Scientist: The target is a Cro/C1-type helix-turn-helix DNA-binding domain from a Sphingomonas protein, and the binder is an antibody Fv.

Target sequence: MTAPLRPLPRLKQLAREINVTVPTLARVIGRSETYFRKRWNADTYLLDLPGEEIETLARFFGVPASELGG

Starting binder: VH: QVQLVESGGGLVKPGGSLRLSCAASGFTLSNALMNWVRQAPGKGLEWVGRIKINTGSPTTDHAAPVKGRFAISRDDSENTLYLQMNSLKTEDTAVYYCTTPNGEDGATAFLALDVWGQGTMVTVSS VL: DIQMTQSPSSLSASVGDRVTITCRAGQSIFNFLNWYQQKPGKAPKLLIYAADELLSGVPSRFSGSGSGTDFTLTISSLQREDFATYYCQQGSYPPSFGGGTKVEIK

Modelled complex:
């Protein structure tokens, strides 16, 4: 079995699987596109979002928050 | 131009099996998030499951009442979605729709179901 | 799963009336709420996505509002062709629909 993806790559995989993009995900967490795109484009494998926003994304995708660093 | 057509519905006894088909035209089915939604006679809409976009082995999700009994698959060469229904119960009696976000870019991005077939009726009765 | 509570379950109104239908989510879905119209014997038809974005070709008398948990569909001047059942739907996993609102024209 392959190792689980780190939070940011995992988020990008989940988004590809249902064809959603940065504008949609920013609206899912109630933030500006600029705010979310900064995190999306960060040079890191971590997802630099507050825990509440991580939990909101996890619920949106139907995965445990721990997969996204929560 | 975009069209979905369901088929394969009918009368089946409890415990039986049935396979529904959904033929897609006007778009490539494997590039779309495909859903099944059902509606019992005189009742509301209920999401059944979906097959996600993945060029390899696409993953599926199912509503709790049908998990383990229903399976969603597709045949890319026939541009056709399938719903395999096993261990059918009378509660599964419904019109079954295939549907997808595949209209305006905004609606698609918000997973809004803007393309629907006309539905196929499944009756589970002794 | 996110429970969607839609009210009223039915209503009667006259042509020209302003009609308001509400939908409440059991937890915040921000603005990820879609509205559908369904006429008897037909498949549902998408009207509004993302709470307030009117689909192309839908009459401007339809509008949506709300965010978080409370959402509203408004028909500003009811027409005879608006006799139908209306459903809200949240797009988070697993997707779920409200119970529907049947609009009957007096």
């Amino acid at each position: 079995m392959t190792a689980p993806l780190r939070p940011l790559p995992r988020l990008k995989q989940l988004a590809r699987e249902i064809n959603v993009t940065v504008p949609t995900l920013a609206r899912v967490i109630g933030r500006s596109e600029t705010y979310f795109r900064k995190r999306w484009n960060a040079d890191t494998y971590l997802l630099d979002l507050p825990g509440e926003e991580i939990e909101t994304l996890a619920r949106f995708f139907g995965v445990p928050a721990s997969e996204l660093g929560g | 131009q975009v069209q979905l057509v369901e088929s394969g519905g009918g009368l089946v006894k409890p415990g039986g099996s049935l396979r529904l088909s959904c033929a897609a035209s006007g778009f490539t089915l494997s590039n779309a998030l495909m859903n099944w939604v059902r509606q019992a006679p005189g009742k509301g809409l209920e999401w059944v499951g979906r097959i996600k976009i993945n060029t390899g082995s696409p993953t599926t999700d199912h509503a709790a009442p049908v998990k383990g009994r229903f399976a969603i698959s597709r045949d890319d060469s026939e541009n056709t979605l399938y719903l395999q229904m096993n261990s059918l119960k009378t509660e599964d009696t419904a019109v079954y729709y295939c549907t997808t976000p595949n209209g305006e870019d905004g609606a698609t991005a918000f997973l809004a179901l803007d393309v629907w077939g006309q539905g196929t009726m499944v009756t589970v009765s002794s | 799963d996110i429970q969607m509570t839609q009210s009223p379950s039915s209503l009667s109104a006259s042509v020209g009336d302003r009609v308001t239908i509400t939908c409440r989510a059991g937890q915040s879905i921000f603005n990820f709420l879609n509205w559908y119209q369904q006429k008897p014997g037909k498949a549902p038809k998408l009207l509004i996505y993302a709470a307030d974005e009117l689909l192309s070709g839908v009459p401007s008398r339809f509008s949506g509002s709300g965010s978080g948990t409370d959402f509203t569909l408004t028909i500003s001047s009811l027409q005879r062709e608006d006799f139908a059942t209306y459903y809200c739907q949240q797009g988070s996993y697993p997707p779920s629909f409200g119970g529907g609102t049947k609009v009957e024209i007096k």

What is the site like?

Colleague: It is mostly helical, mixing hydrophobic Ile18, Val28 and Phe60 with charged Glu17, Arg27 and Arg59. Target residues go unprefixed, while H: and L: mark the binder's heavy and light chains, each numbered sequentially. Every structure and outcome here is a prediction, with no measured affinity behind it.

Scientist: Is complex formation favoured by H:Phe110→Ala in CDR-H3 with L:Phe30→Ile in CDR-L1?

Colleague: It is predicted to be about unaffected, so the starting design remains the incumbent. H:Ala110 loses the ring's contacts with Thr24 and Arg27. L:Ile30 only grazes Thr56, where phenylalanine also covers Val28, Ile29 and Gly30. The contacts don't explain why this costs so little.

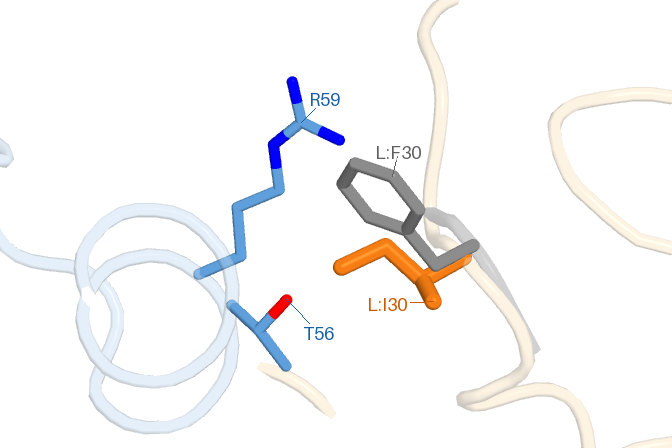
L:Phe30→Ile near Thr56 and Arg59, with the old side chain gray, the new one orange and target residues blue. Dashes in these pictures mark polar contacts in a single prediction; only those that persist from model to model count as bonds in the text.

Scientist: Would a candidate with L:Ser28→Leu and L:Phe32→Tyr, both in CDR-L1, outcompete the incumbent?

Colleague: No, it is predicted to lose badly, with no reliable placement. L:Ser28 only brushes Arg59, but L:Phe32 lies against Thr24, Val28 and Phe60. A hydroxyl may suit that largely nonpolar patch poorly, though either substitution could be responsible.

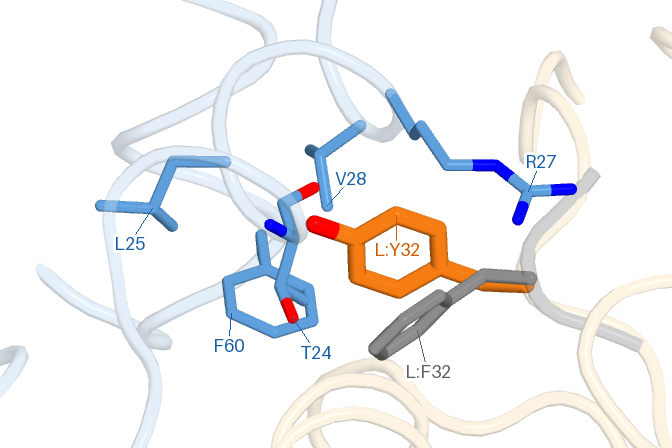
L:Phe32→Tyr beside Thr24, Val28 and Phe60.

Scientist: If L:Ser92→Gly and L:Tyr93→Lys in CDR-L3 were the only differences, would binding stay the same?

Colleague: No, predicted binding falls sharply, and the pose becomes uncertain. In the incumbent, L:Ser92 touches Phe60, while L:Tyr93 covers Phe61 and Gly62 and shares a backbone hydrogen bond with Phe60. Losing the ring or loosening the loop could undo that fit.

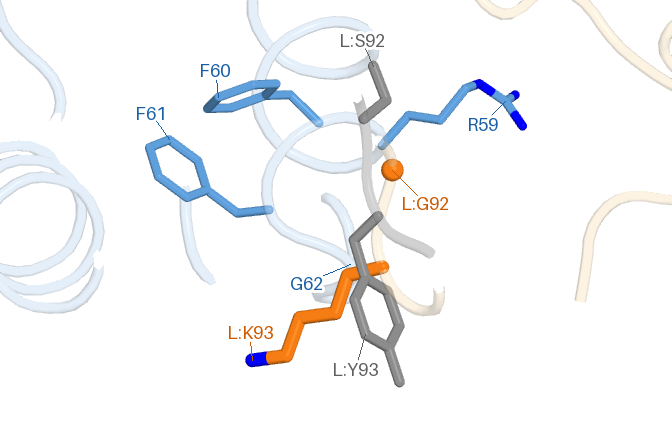
L:Ser92→Gly and L:Tyr93→Lys near Phe60, Phe61 and Gly62.

Scientist: Would H:Ala109→Thr in CDR-H3 with L:Asn31→Asp in CDR-L1 bind any differently?

Colleague: Yes, more strongly by prediction, making this the incumbent. H:Thr109 keeps alanine's backbone hydrogen bond to Thr24. Where asparagine simply rests against Arg27, L:Asp31 forms a salt bridge. That plausibly helps, even though H:Lys52 loses its bridge to Glu17 and L:Gln27 its hydrogen bond to Arg59.

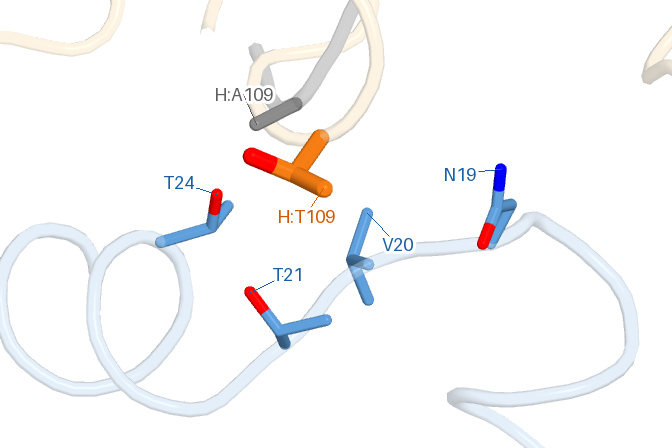
H:Ala109→Thr near Asn19, Thr21 and Thr24.

Scientist: Imagine H:Phe110→Leu and H:Leu111→Arg in CDR-H3. How would affinity compare?

Colleague: Predicted affinity is much lower. H:Leu110 keeps only a glancing touch on Thr24, and H:Arg111 scarcely reaches the Ile18, Val20 and Phe60 patch that leucine covers. Since an earlier candidate tolerates losing H:Phe110, charge on that greasy patch is the likelier culprit.

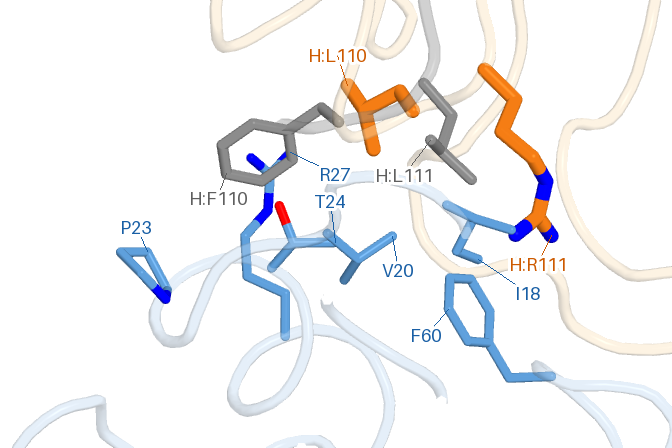
H:Phe110→Leu and H:Leu111→Arg among Ile18, Val20, Thr24 and Phe60.

Scientist: With H:Asn54→Ser in CDR-H2 and L:Ser92→Pro, does the binder hold on as well?

Colleague: No, its modelled hold is weaker. H:Ser54 gives up asparagine's contact with Glu17. L:Pro92 still touches Phe60, but neighbouring L:Tyr93 loses its backbone hydrogen bond there, perhaps because proline constrains the loop.

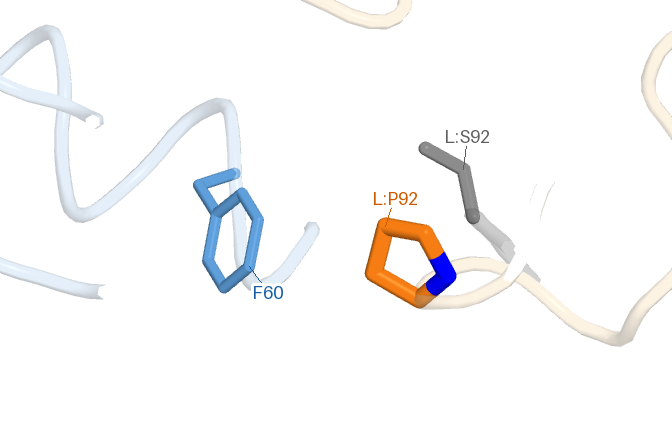
L:Ser92→Pro beside Phe60.

Scientist: Is complex formation favoured by H:Ile53→Leu in CDR-H2 with L:Asp31→Ile?

Colleague: It is predicted to be disfavoured. H:Leu53 retains the backbone hydrogen bond to Glu17, with less packing there. L:Ile31 cannot form the Arg27 salt bridge, which seems the larger loss.

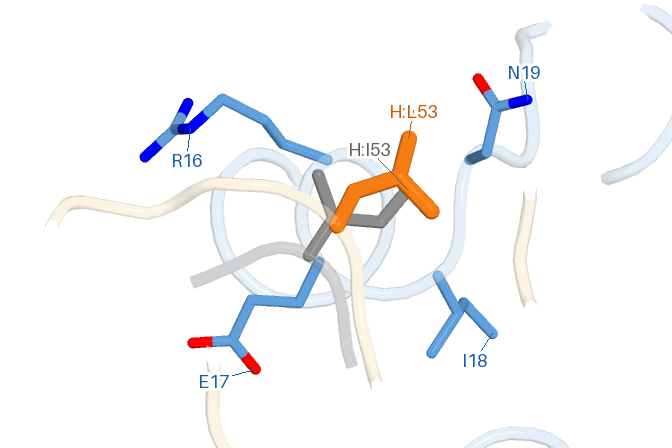
H:Ile53→Leu near Glu17, Ile18 and Asn19.

Scientist: Would H:Lys52→Glu in CDR-H2 with L:Phe30→Val outcompete the incumbent?

Colleague: No, it is expected to lose heavily, and no convincing pose emerges. H:Lys52 lies against Glu17 and Ile18, so glutamate may bring like charges together. Valine also offers less surface to Val28, Ile29 and Gly30, although isoleucine is tolerated there earlier.

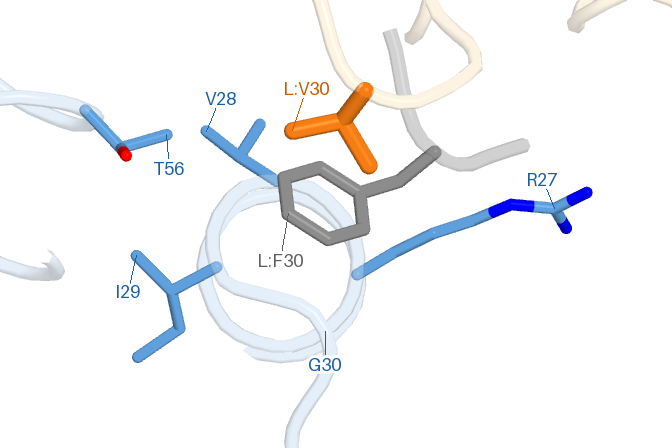
L:Phe30→Val near Val28, Ile29 and Gly30.

Scientist: With only H:Phe110→Tyr and L:Tyr93→Leu changed, would binding stay the same?

Colleague: No, computed binding drops steeply, leaving the placement unresolved. One substitution adds a hydroxyl near Thr24 and Arg27; the other removes the ring over Phe61 and Gly62. Both candidates lacking L:Tyr93 fare very poorly, suggesting it matters, though neither isolates it.

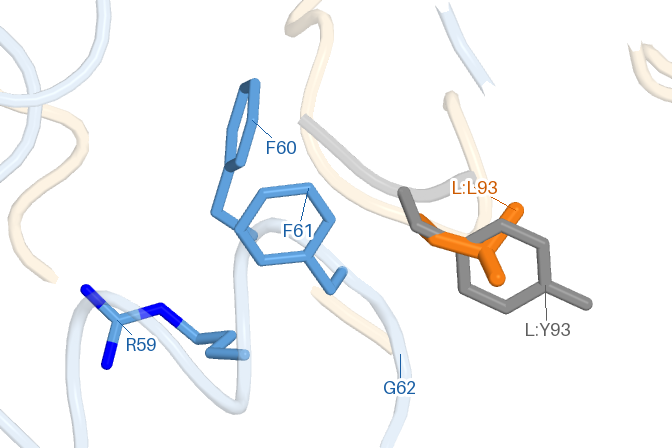
L:Tyr93→Leu near Phe60, Phe61 and Gly62.

Scientist: Would H:Leu33→Arg in CDR-H1 with L:Asp31→Lys bind any differently?

Colleague: Yes, far more weakly in the prediction, without a dependable pose. Arginine replaces a hydrophobic partner for Ile18, and lysine puts positive charge where aspartate pairs with Arg27. Either mismatch could suffice.

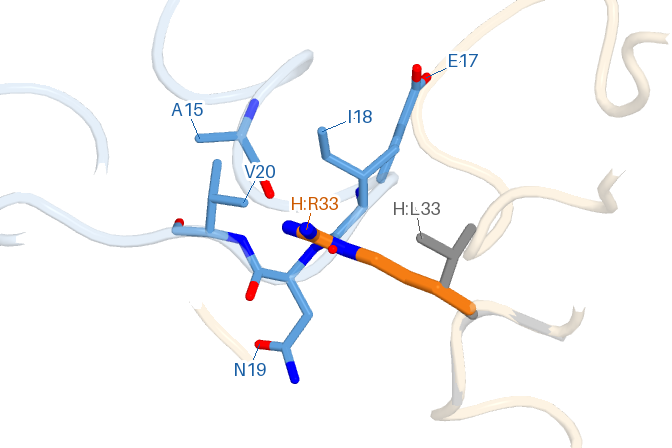
H:Leu33→Arg near Glu17, Ile18 and Val20.

Scientist: Imagine H:Thr108→Asp in CDR-H3 with L:Ser92→Phe. How would affinity compare?

Colleague: Predicted affinity is much higher, and this becomes the incumbent. H:Asp108 hydrogen-bonds to Asn19, which threonine only skims. L:Phe92 extends serine's Phe60 contact to Thr56 and Arg59, probably burying more surface, while L:Gln27 and L:Ser28 gain hydrogen bonds to Arg59. Both substitutions may contribute.

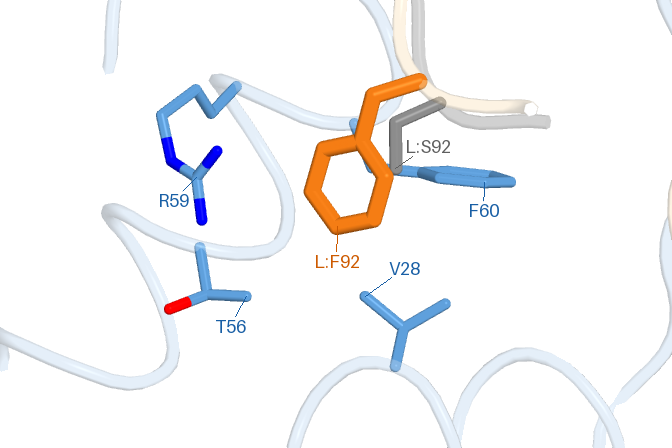
L:Ser92→Phe beside Thr56, Arg59 and Phe60.

Scientist: With H:Leu33→Val, H:Asp108→Phe and L:Phe92→Val, does it hold on as well?

Colleague: No, its predicted hold is far weaker. H:Val33 still meets Ile18, but H:Phe108 loses the Asn19 bond and finds no lasting partner, and L:Val92 keeps only Phe60. H:Thr109 also loses hydrogen bonds to Thr21 and Thr24. A polar group at H:108 and bulk at L:92 seem preferable.

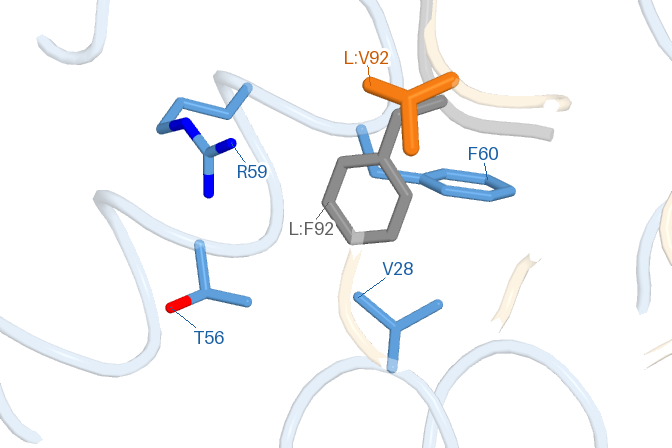
L:Phe92→Val near Thr56, Arg59 and Phe60.

Scientist: Is complex formation favoured by H:Asn31→Asp in CDR-H1, H:Ile53→Leu and L:Phe32→Ile?

Colleague: It is predicted to be favoured, giving a new incumbent. H:Asp31 comes just within reach of Asn19, and H:Leu53 keeps isoleucine's contacts. L:Ile32 retains Val28 but trades Thr24 and Phe60 for Arg27. H:Asp108 shifts from Asn19 to touch Val20 and take over the Thr21 hydrogen bonds from H:Thr109. That rearrangement may help, but no single substitution can take credit.

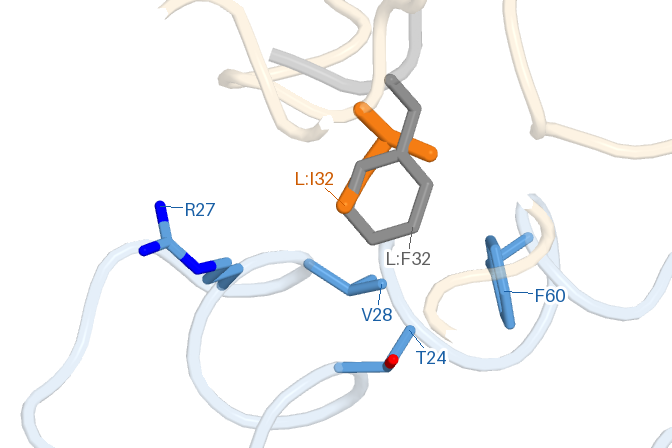
L:Phe32→Ile among Thr24, Arg27, Val28 and Phe60.

Scientist: Would H:Leu53→Val with L:Ile32→Leu outcompete the incumbent?

Colleague: No, it is predicted to lose. H:Val53 still meets Glu17 and Asn19, and L:Leu32 still meets Arg27 and Val28. However, H:Asp108 lets go of Val20 and Thr21, which new H:Thr109 bonds to Thr24 apparently fail to offset.

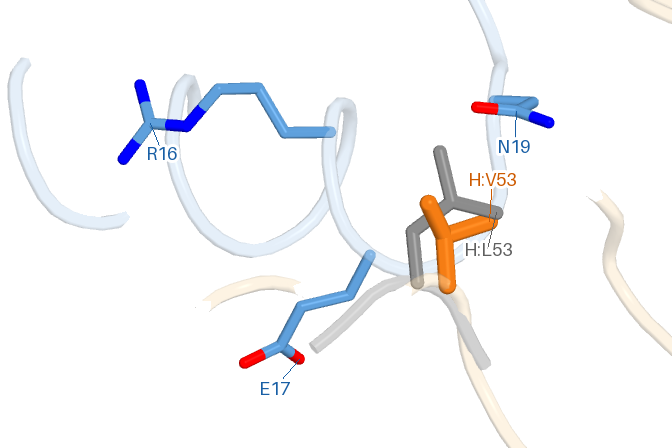
H:Leu53→Val near Arg16, Glu17 and Asn19.

Scientist: With only L:Ser28→Gly and, in CDR-L3, L:Gly91→Arg, would binding stay the same?

Colleague: No, predicted binding decreases. L:Gly28 preserves the backbone hydrogen bond to Arg59, and L:Arg91, like glycine, hardly contacts Phe60. Again H:Asp108 loses Val20 and Thr21, suggesting an indirect cost.

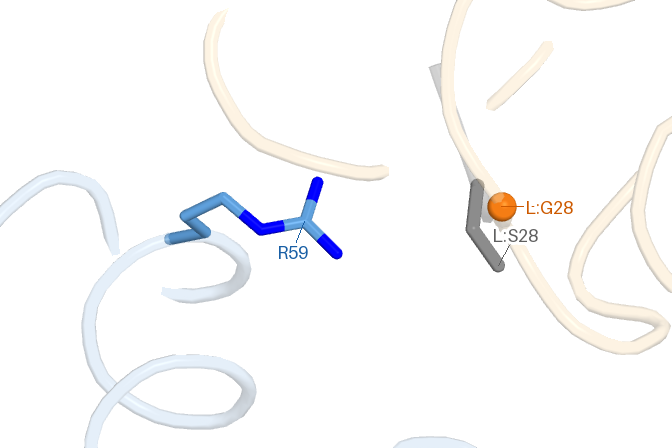
L:Ser28→Gly beside Arg59.

Scientist: Which design is best overall?

Colleague: The one carrying H:Asn31→Asp, H:Ile53→Leu, H:Thr108→Asp, H:Ala109→Thr, L:Asn31→Asp, L:Phe32→Ile and L:Ser92→Phe. It is predicted to bind far better than the start, with a confidently modelled interface.

Its sequence: VH: QVQLVESGGGLVKPGGSLRLSCAASGFTLSDALMNWVRQAPGKGLEWVGRIKLNTGSPTTDHAAPVKGRFAISRDDSENTLYLQMNSLKTEDTAVYYCTTPNGEDGADTFLALDVWGQGTMVTVSS VL: DIQMTQSPSSLSASVGDRVTITCRAGQSIFDILNWYQQKPGKAPKLLIYAADELLSGVPSRFSGSGSGTDFTLTISSLQREDFATYYCQQGFYPPSFGGGTKVEIK

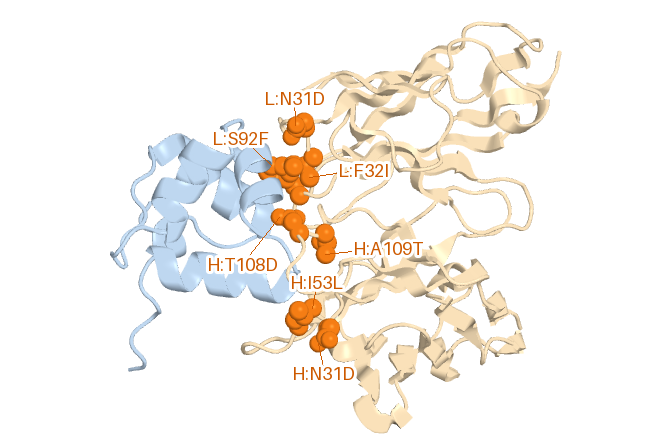
The whole final complex, with the target pale blue, the binder pale orange and side chains differing from the start as orange spheres.

Scientist: So what does this target want from a binder?

Colleague: The predictions favour aromatic rings at L:92 and L:93 across Thr56, Arg59, Phe60 and Phe61, and hydrophobic side chains at H:33, H:111 and L:32 against Ile18, Val20 and Val28. They favour aspartate at L:31 to pair with Arg27, and at H:108 to hydrogen-bond around Thr21 and Thr24. The rings at H:110 and L:30 seem more negotiable.

They argue against arginine facing the hydrophobic patch, lysine facing Arg27, glutamate facing Glu17, and proline at L:92. Because substitutions always come in groups here, each of these preferences remains an inference.